# A minibinder against a Fur family regulator

A phenylalanine on a strand of the target, the ferric uptake regulator (Fur family) from Negativicutes, touches both a helix and a strand of the starting binder. The binder's second strand pairs with that target strand, while its second helix lies against a neighbouring hydrophobic surface. All structures and outcomes here are computed predictions, with no experiment to confirm them.

Target sequence: MNTSELREKLDGRYKLTRQRELIFHILNNYASHHLSAKDIYEIVHEQYPEIGLPTVYRTLELFSTLAVVQKLNMGDGCQRYVLYSLHHHHLICTACGKVIEIKGSLADTLDTAMNAMTDFSSLDFRLYIYGYCKDCQSKRNHSSLPRSPDQNTTSRSNVV

Starting binder: PPPRRRRRYENTVSAEFGDDDEEEEEEARRRLRLFLEGFGELGDDASAFIDAIIEILRRHKLPGSPVQIKLEIELFRN

Predicted complex (target, then binder):
Amino acid sequence: MNTSELREKLDGRYKLTRQRELIFHILNNYASHHLSAKDIYEIVHEQYPEIGLPTVYRTLELFSTLAVVQKLNMGDGCQRYVLYSLHHHHLICTACGKVIEIKGSLADTLDTAMNAMTDFSSLDFRLYIYGYCKDCQSKRNHSSLPRSPDQNTTSRSNVV
Amino acid sequence: PPPRRRRRYENTVSAEFGDDDEEEEEEARRRLRLFLEGFGELGDDASAFIDAIIEILRRHKLPGSPVQIKLEIELFRN
């Protein structure tokens, strides 16, 4: 999720204050982690000592209400927070592992069509398409080219 | 606490999407429709969503190889 998407979630009901933006950036920078409110406070406090723990809690509660973050109960009695995923549509090459994000009018059309099929006005869905990308299809078609064989060590067809 | 409904649907469909063969495309569309019907109360007109998926496959030149399509849906009430 980027700052523009955060502004959309706040959309005229809430201001993007400096404290809110800072906490959002911390969550974004640590997206692979499951941070508690105290973890976030300690990171914030290092740079901005004037921001207290109550401000962090209030911001995380607002973000949870607006579907900016998702609360996780990890079984240790401590709530953790992760950014709510907004990028849901990927093409994945099964040969090389390349991931292509589906963007623009096609993504908008997917979202519009999904909304039309359900009673809900707000959707979070993930589309994954697995296949061979254009480059990998081309490589399969031209496997015997002289330049490719010249690179025996790189193309080593050893049983690995 | 407000009645916040979270419905999670997950399904996977395999589809072969060949060249410009009209019959292969129609079979892929039929498989996609059956797959989408598995998500509960969908309207009869899923064609726009299916059209978008087919256009994505064409734009990225995935014809001629089997594709797997995984769709995960989480629905929230505001």
């Amino acid at each position: 999720m980027n700052t523009s998407e955060l502004r959309e979630k706040l959309d005229g009901r809430y201001k993007l204050t400096r404290q809110r933006e800072l906490i959002f950036h911390i969550l974004n920078n640590y997206a692979s982690h499951h941070l508690s409110a105290k973890d976030i406070y300690e990171i914030v406090h290092e740079q901005y000592p004037e921001i207290g723990l109550p401000t962090v809690y209030r911001t995380l509660e607002l973000f949870s209400t607006l579907a900016v973050v998702q609360k996780l109960n990890m079984g240790d009695g401590c709530q953790r927070y992760v950014l709510y995923s907004l990028h849901h549509h990927h093409l994945i090459c099964t040969a090389c592992g390349k991931v292509i994000e589906i963007k623009g009018s096609l993504a908008d059309t997917l979202d519009t069509a999904m909304n039309a099929m359900t009673d809900f006005s707000s959707l979070d869905f993930r589309l994954y398409i697995y296949g061979y990308c254009k480059d990998c299809q081309s490589k399969r078609n031209h496997s015997s080219l002289p330049r490719s064989p010249d690179q025996n060590t790189t193309s080593r067809s050893n049983v690995v | 606490p407000p009645p916040r409904r979270r419905r999670r649907y997950e399904n996977t469909v395999s589809a072969e999407f060949g060249d410009d063969d009209e019959e292969e495309e129609e079979e892929a569309r039929r498989r996609l429709r059956l797959f989408l019907e598995g998500f509960g109360e969908l309207g009869d007109d899923a064609s726009a969503f299916i059209d978008a998926i087919i256009e994505i496959l064409r734009r990225h030149k995935l014809p001629g190889s089997p594709v797997q399509i995984k769709l995960e849906i989480e629905l929230f009430r505001n």

Each candidate carries one substitution in the 78-residue binder and is compared with the template, the best design so far.

## The second helix, its flanking loops and the paired strand

R59F changes a second-helix arginine that rests against target L106. The predicted affinity improves, and this candidate becomes the template. F59 meets the same leucine, and an aromatic ring probably suits that nonpolar partner better than a charged side chain does.

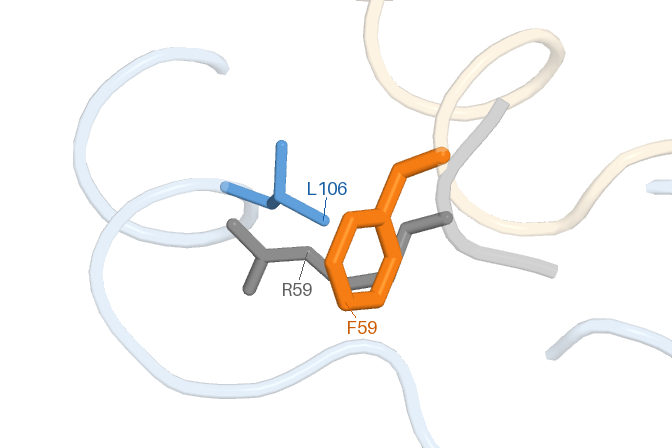
R59F beside target L106, with the old side chain gray, the new one orange and target residues blue. Here and below, any dashes link polar atoms that lie close in one sampled model; some don't hold up in repeat predictions, and the text doesn't count them.

A46V enlarges a loop alanine that only grazes target M117. Introducing it leaves the predicted affinity about the same, so the template stays. V46 does settle against M117, but the added contact appears to be worth little.

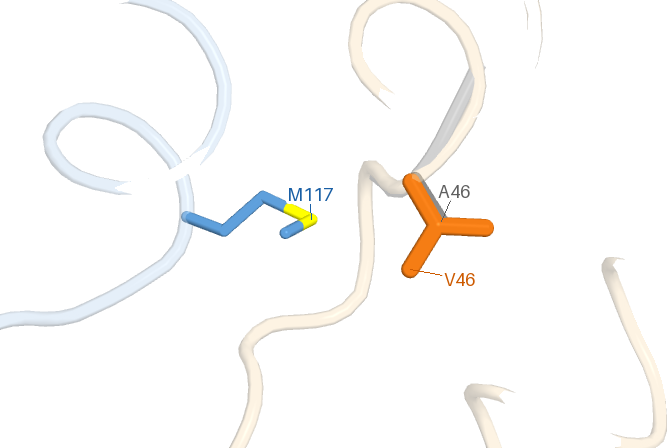
A46V near target M117, with the old binder laid onto the new pose.

I73H replaces a second-strand isoleucine that lies against target L123. Once it is made, the binder is expected to grip more loosely than the template. H73 touches target L123 and F125, but the pose shifts and binder F76 loses its backbone hydrogen bond to target S122. A polar ring may fit this hydrophobic face poorly.

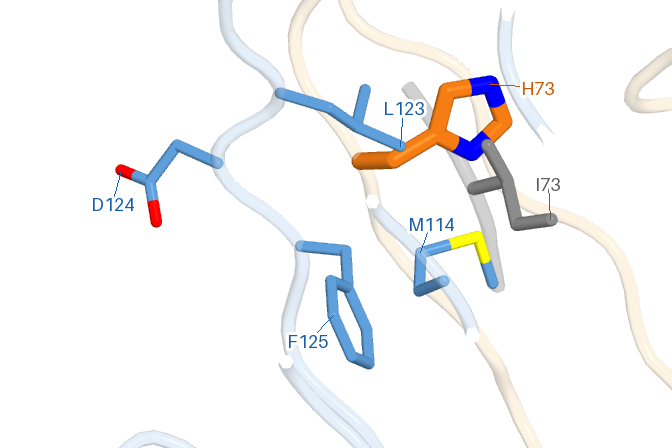
I73H with target M114, L123, D124 and F125.

L62K alters a loop leucine in light contact with target L91, I129, Y132 and Q137. The predicted affinity is compromised. K62 reaches target K134 and hydrogen bonds to S138 and, through its backbone, Q137. However, the pose moves and binder F59 leaves target L106, so the new bonds may come at the expense of better packing.

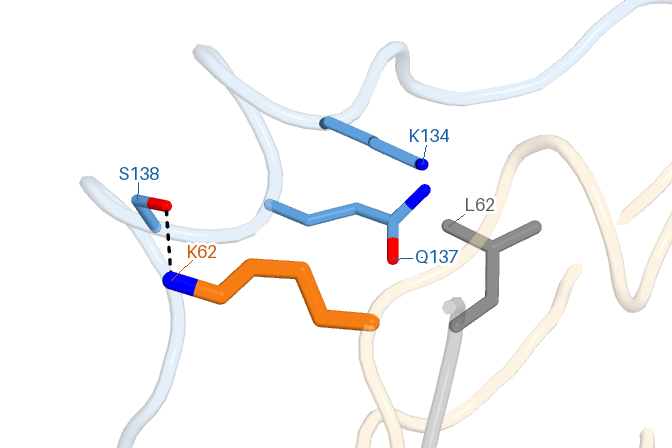
L62K with target K134, Q137 and S138, the old binder overlaid on the new pose.

H60F exchanges a second-helix histidine that contacts target L91. It leaves the computed affinity essentially unchanged and is not kept. F60 adds target I100 to the L91 contact, which suggests that a little more hydrophobic contact is not enough here.

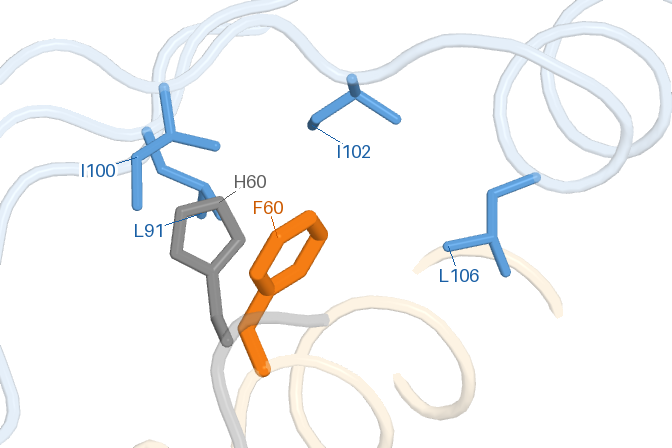
H60F among target L91, I100, I102 and L106.

E72K reverses the charge of a strand glutamate that forms a salt bridge and a backbone hydrogen bond with target R126 and lies on Y128. The modelled grip is about as tight as that of the template, which stays. In a shifted pose, K72 only brushes target K71, R126 and Y128. The contacts do not explain why this costs so little.

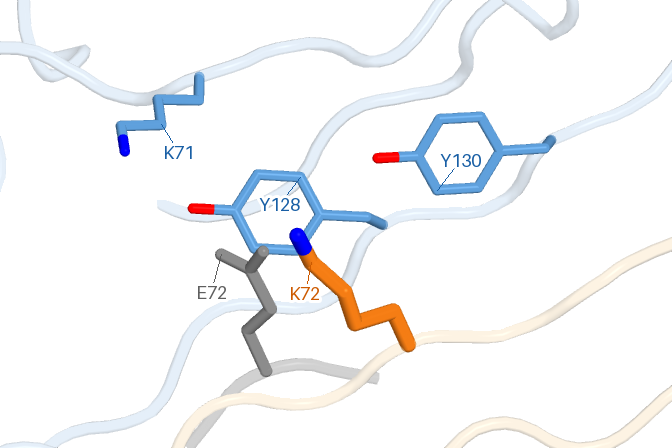
E72K with target K71, Y128 and Y130, the old binder overlaid on the new pose.

E55W replaces a second-helix glutamate that leans on target L106. The predicted affinity falls. W55 finds no partner beyond that leucine, and binder F76 loses contact with target D124. The ring may add bulk that this spot cannot use.

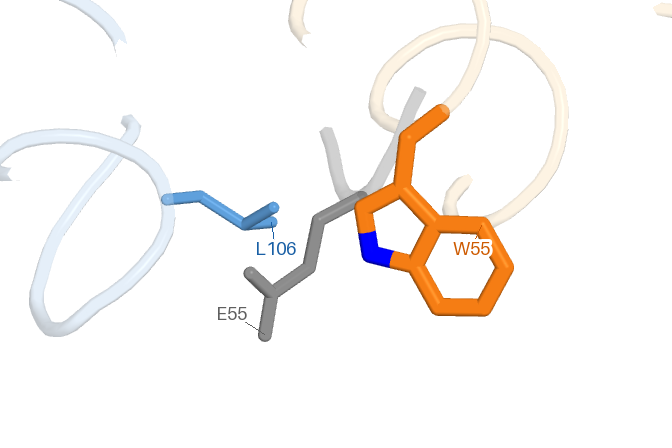
E55W beside target L106.

## Along the paired strand

E74Q neutralizes a glutamate that forms a salt bridge with target R126 and a backbone hydrogen bond with target D124, whose like charge is close by. Introducing it leaves the predicted affinity about level, and the template stands. Q74 keeps the backbone bond but loses both the attraction and the repulsion, which may cancel out.

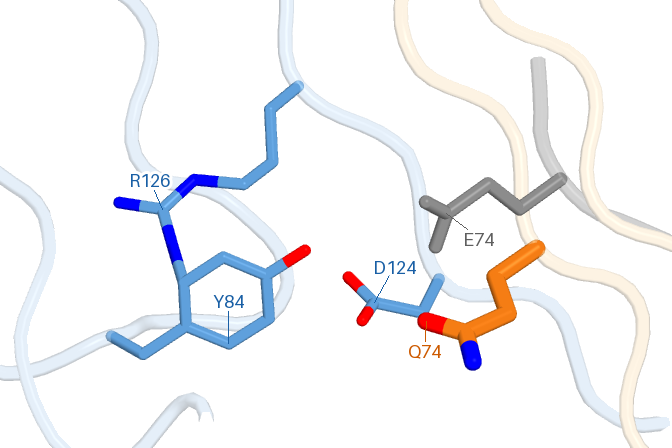
E74Q with target Y84, D124 and R126.

I73P changes the isoleucine that sits against target L123. The binder is predicted to grip far more loosely than the template. P73 touches target F125 in a shifted pose, while binder F49 leaves that residue, binder L75 leaves target F120, and binder F76 loses its bond to target S122. Proline lacks an amide hydrogen and restricts the backbone, so it probably distorts the strand.

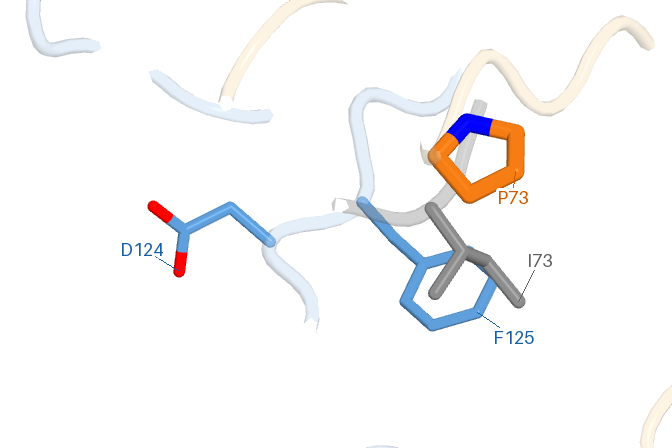
I73P with target D124 and F125, the old binder overlaid on the new pose.

E74D shortens the glutamate that pairs with target D124 and bridges to R126. The predicted affinity improves, and D74 enters the template. The pose shifts, yet the backbone bond, salt bridge and nearby like charge all remain. These contacts do not explain the gain, though the shorter acid may let the strand seat better.

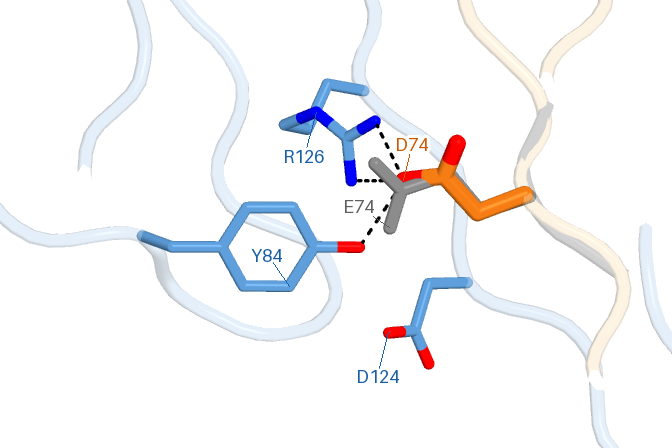
E74D with target Y84, D124 and R126, the old binder overlaid on the new pose.

Q68T replaces a strand glutamine that lies against target Y130 and shares a backbone hydrogen bond with it. It makes little difference to the computed affinity and is not adopted. T68 preserves both interactions, which probably accounts for the tie.

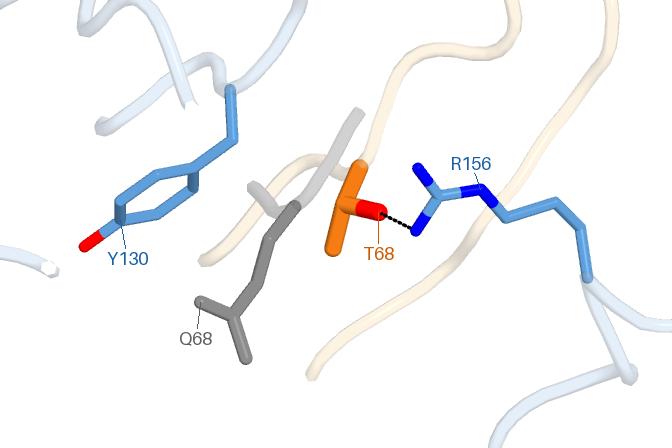
Q68T with target Y130 and R156.

## Loops, helices and their strand neighbours

D21Y alters a loop aspartate with no lasting target contact. The expected grip is about as tight as before, and the template is retained. Y21 finds no steady partner either. Binder S65 and Q68 lose their packing against target Y132 and Y130, at no evident cost.

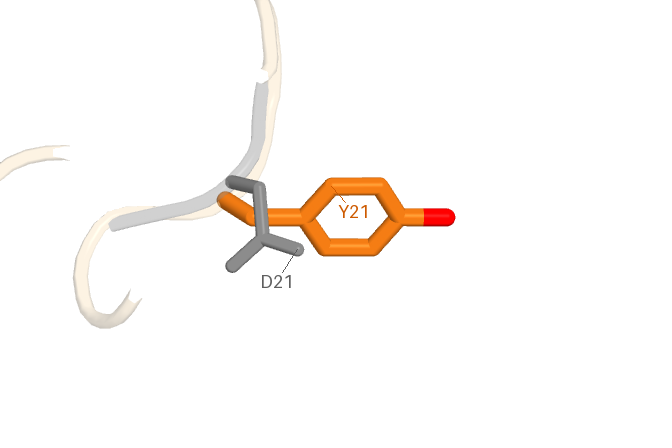
D21Y with the old binder overlaid on the new pose and no target residue near enough to draw.

S65Q lengthens a loop serine that touches target Y132. The predicted affinity improves, and Q65 is carried forward. It still lies against Y132 and now hydrogen bonds to that residue's backbone, probably because the longer side chain brings its amide within reach.

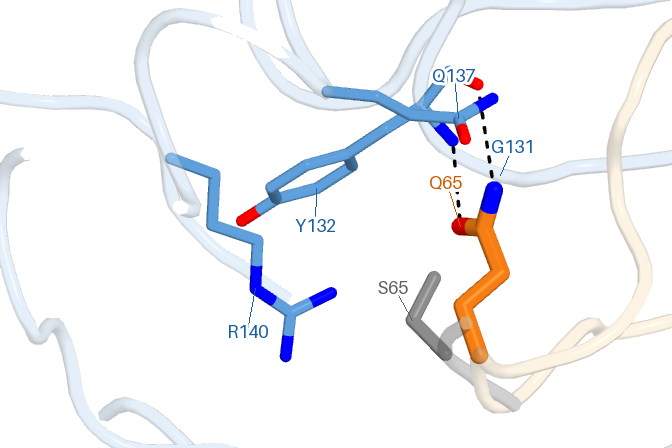
S65Q with target G131, Y132, Q137 and R140.

L71V trims a strand leucine that nestles against target M114 and F125. Introducing it decreases the predicted affinity. V71 merely skims target R126 and L127, although binder I73 picks up target M114. Valine seems too short to fill the space that leucine occupies.

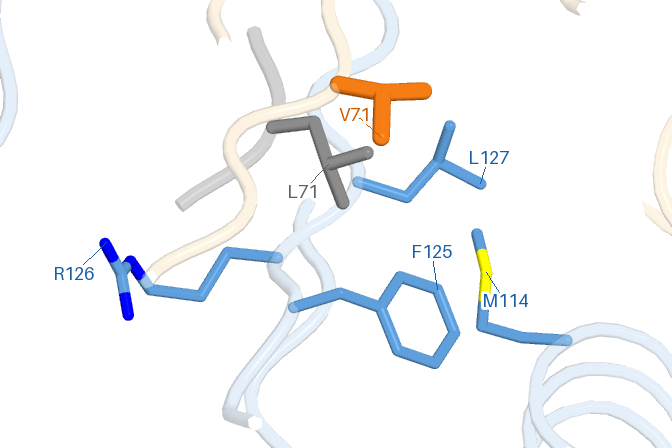
L71V with target M114, F125, R126 and L127.

H60Y replaces the second-helix histidine resting on target L91. The binder is expected to grip more tightly, and this candidate becomes the template. Y60 covers target L91, I100 and I102, and the backbones of binder Y60 and F59 hydrogen bond to target Q137 and K134, respectively. Since phenylalanine gives no gain here, the hydroxyl may matter, perhaps by changing how the ring and helix end sit.

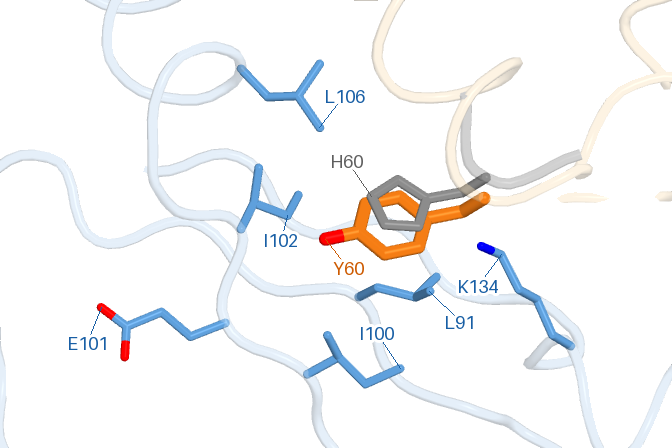
H60Y among target L91, I100, E101, I102, L106 and K134.

D74E lengthens the strand aspartate, which in this template hydrogen bonds to target Y84 as well as pairing with D124 and bridging to R126. The predicted affinity is compromised. E74 keeps the backbone bond, loses the other interactions and sits close to the negative charge of target D124. Aspartate's length appears to place the carboxylate better.

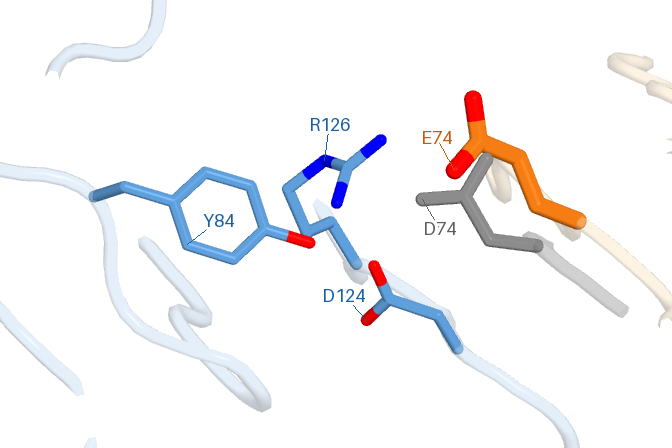
D74E with target Y84, D124 and R126.

K61R swaps a loop lysine that contacts target K134 and hydrogen bonds through its backbone to target Q137. It leaves the modelled affinity about unchanged, so K61 stays. R61 keeps the backbone bond and loses the K134 contact, which therefore seems to contribute little.

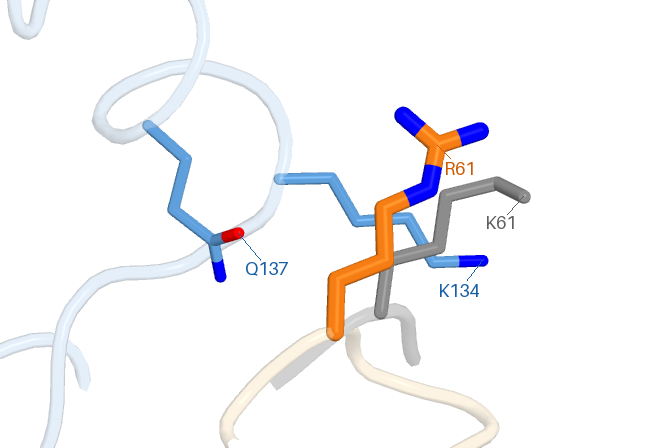
K61R with target K134 and Q137.

Q68M replaces the strand glutamine that pairs with and rests on target Y130. The predicted grip is about as tight as the template's, and the substitution is not kept. M68 holds the same contacts, as threonine does, suggesting that this position works mainly through its backbone.

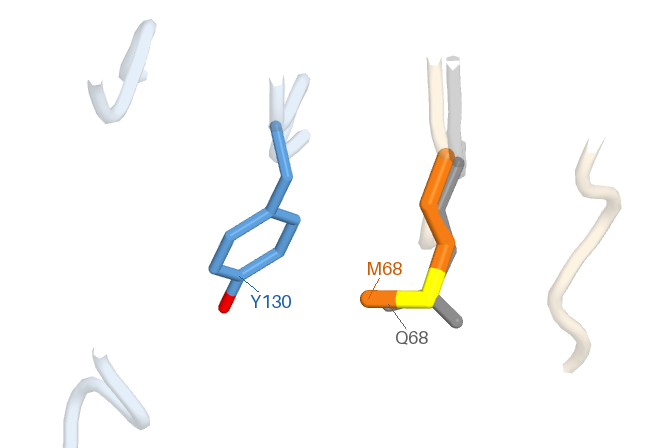
Q68M beside target Y130.

F35H changes a first-helix phenylalanine with no persistent target contact. Introducing it lowers the predicted affinity. H35 has no steady partner on the target either, and binder F59 loses its backbone bond to target K134. The effect is probably indirect, perhaps through the binder's own packing.

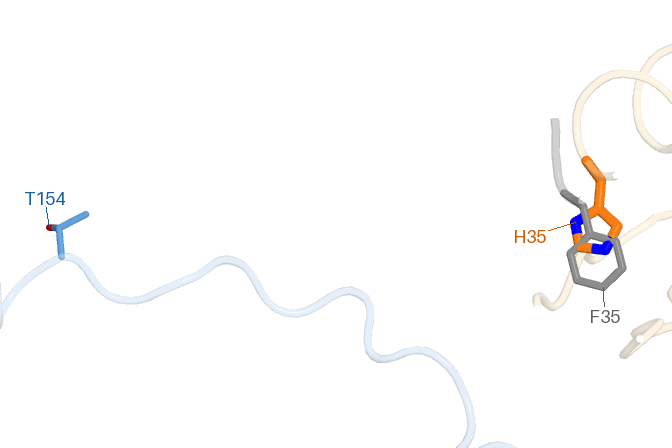
F35H with target T154.

## The whole interface

The best design is R59F+H60Y+S65Q+E74D. It is predicted to bind far better than the starting binder, and its interface is modelled with confidence.

Final binder: PPPRRRRRYENTVSAEFGDDDEEEEEEARRRLRLFLEGFGELGDDASAFIDAIIEILRFYKLPGQPVQIKLEIDLFRN

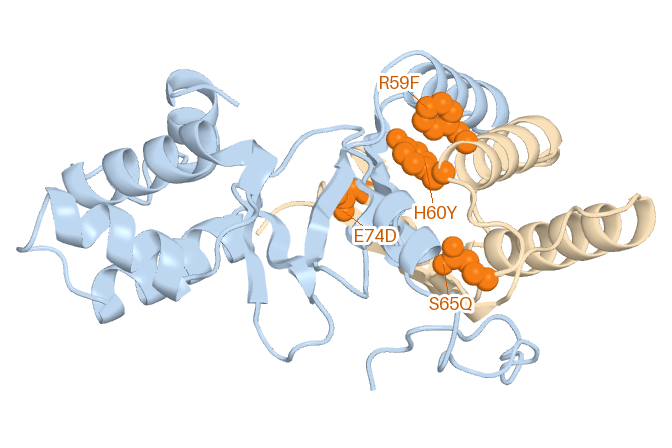
The final complex, with the target pale blue, the binder pale orange and side chains that differ from the start as orange spheres.

The predictions favor an undistorted binder strand whose backbone at positions 68, 70, 72, 74 and 76 pairs with target Y130, Y128, R126, D124 and S122. Positions 68 and 72 tolerate the side chains tried, whereas 74 does best as aspartate, which engages target Y84 and R126. On the strand's other face, hydrophobic L71, I73 and L75 cover target F120, L123, F125 and L127.

On the second helix, binder F49 and I56 make broad nonpolar contacts, though neither is varied. The predictions prefer phenylalanine at 59 against target L106, tyrosine at 60 over target L91, I100 and I102, and glutamine at loop position 65 reaching the backbone of target Y132. They disfavor histidine and especially proline at 73, valine at 71, lysine at 62, tryptophan at 55 and histidine at 35. An added contact alone does not reliably raise the predicted affinity.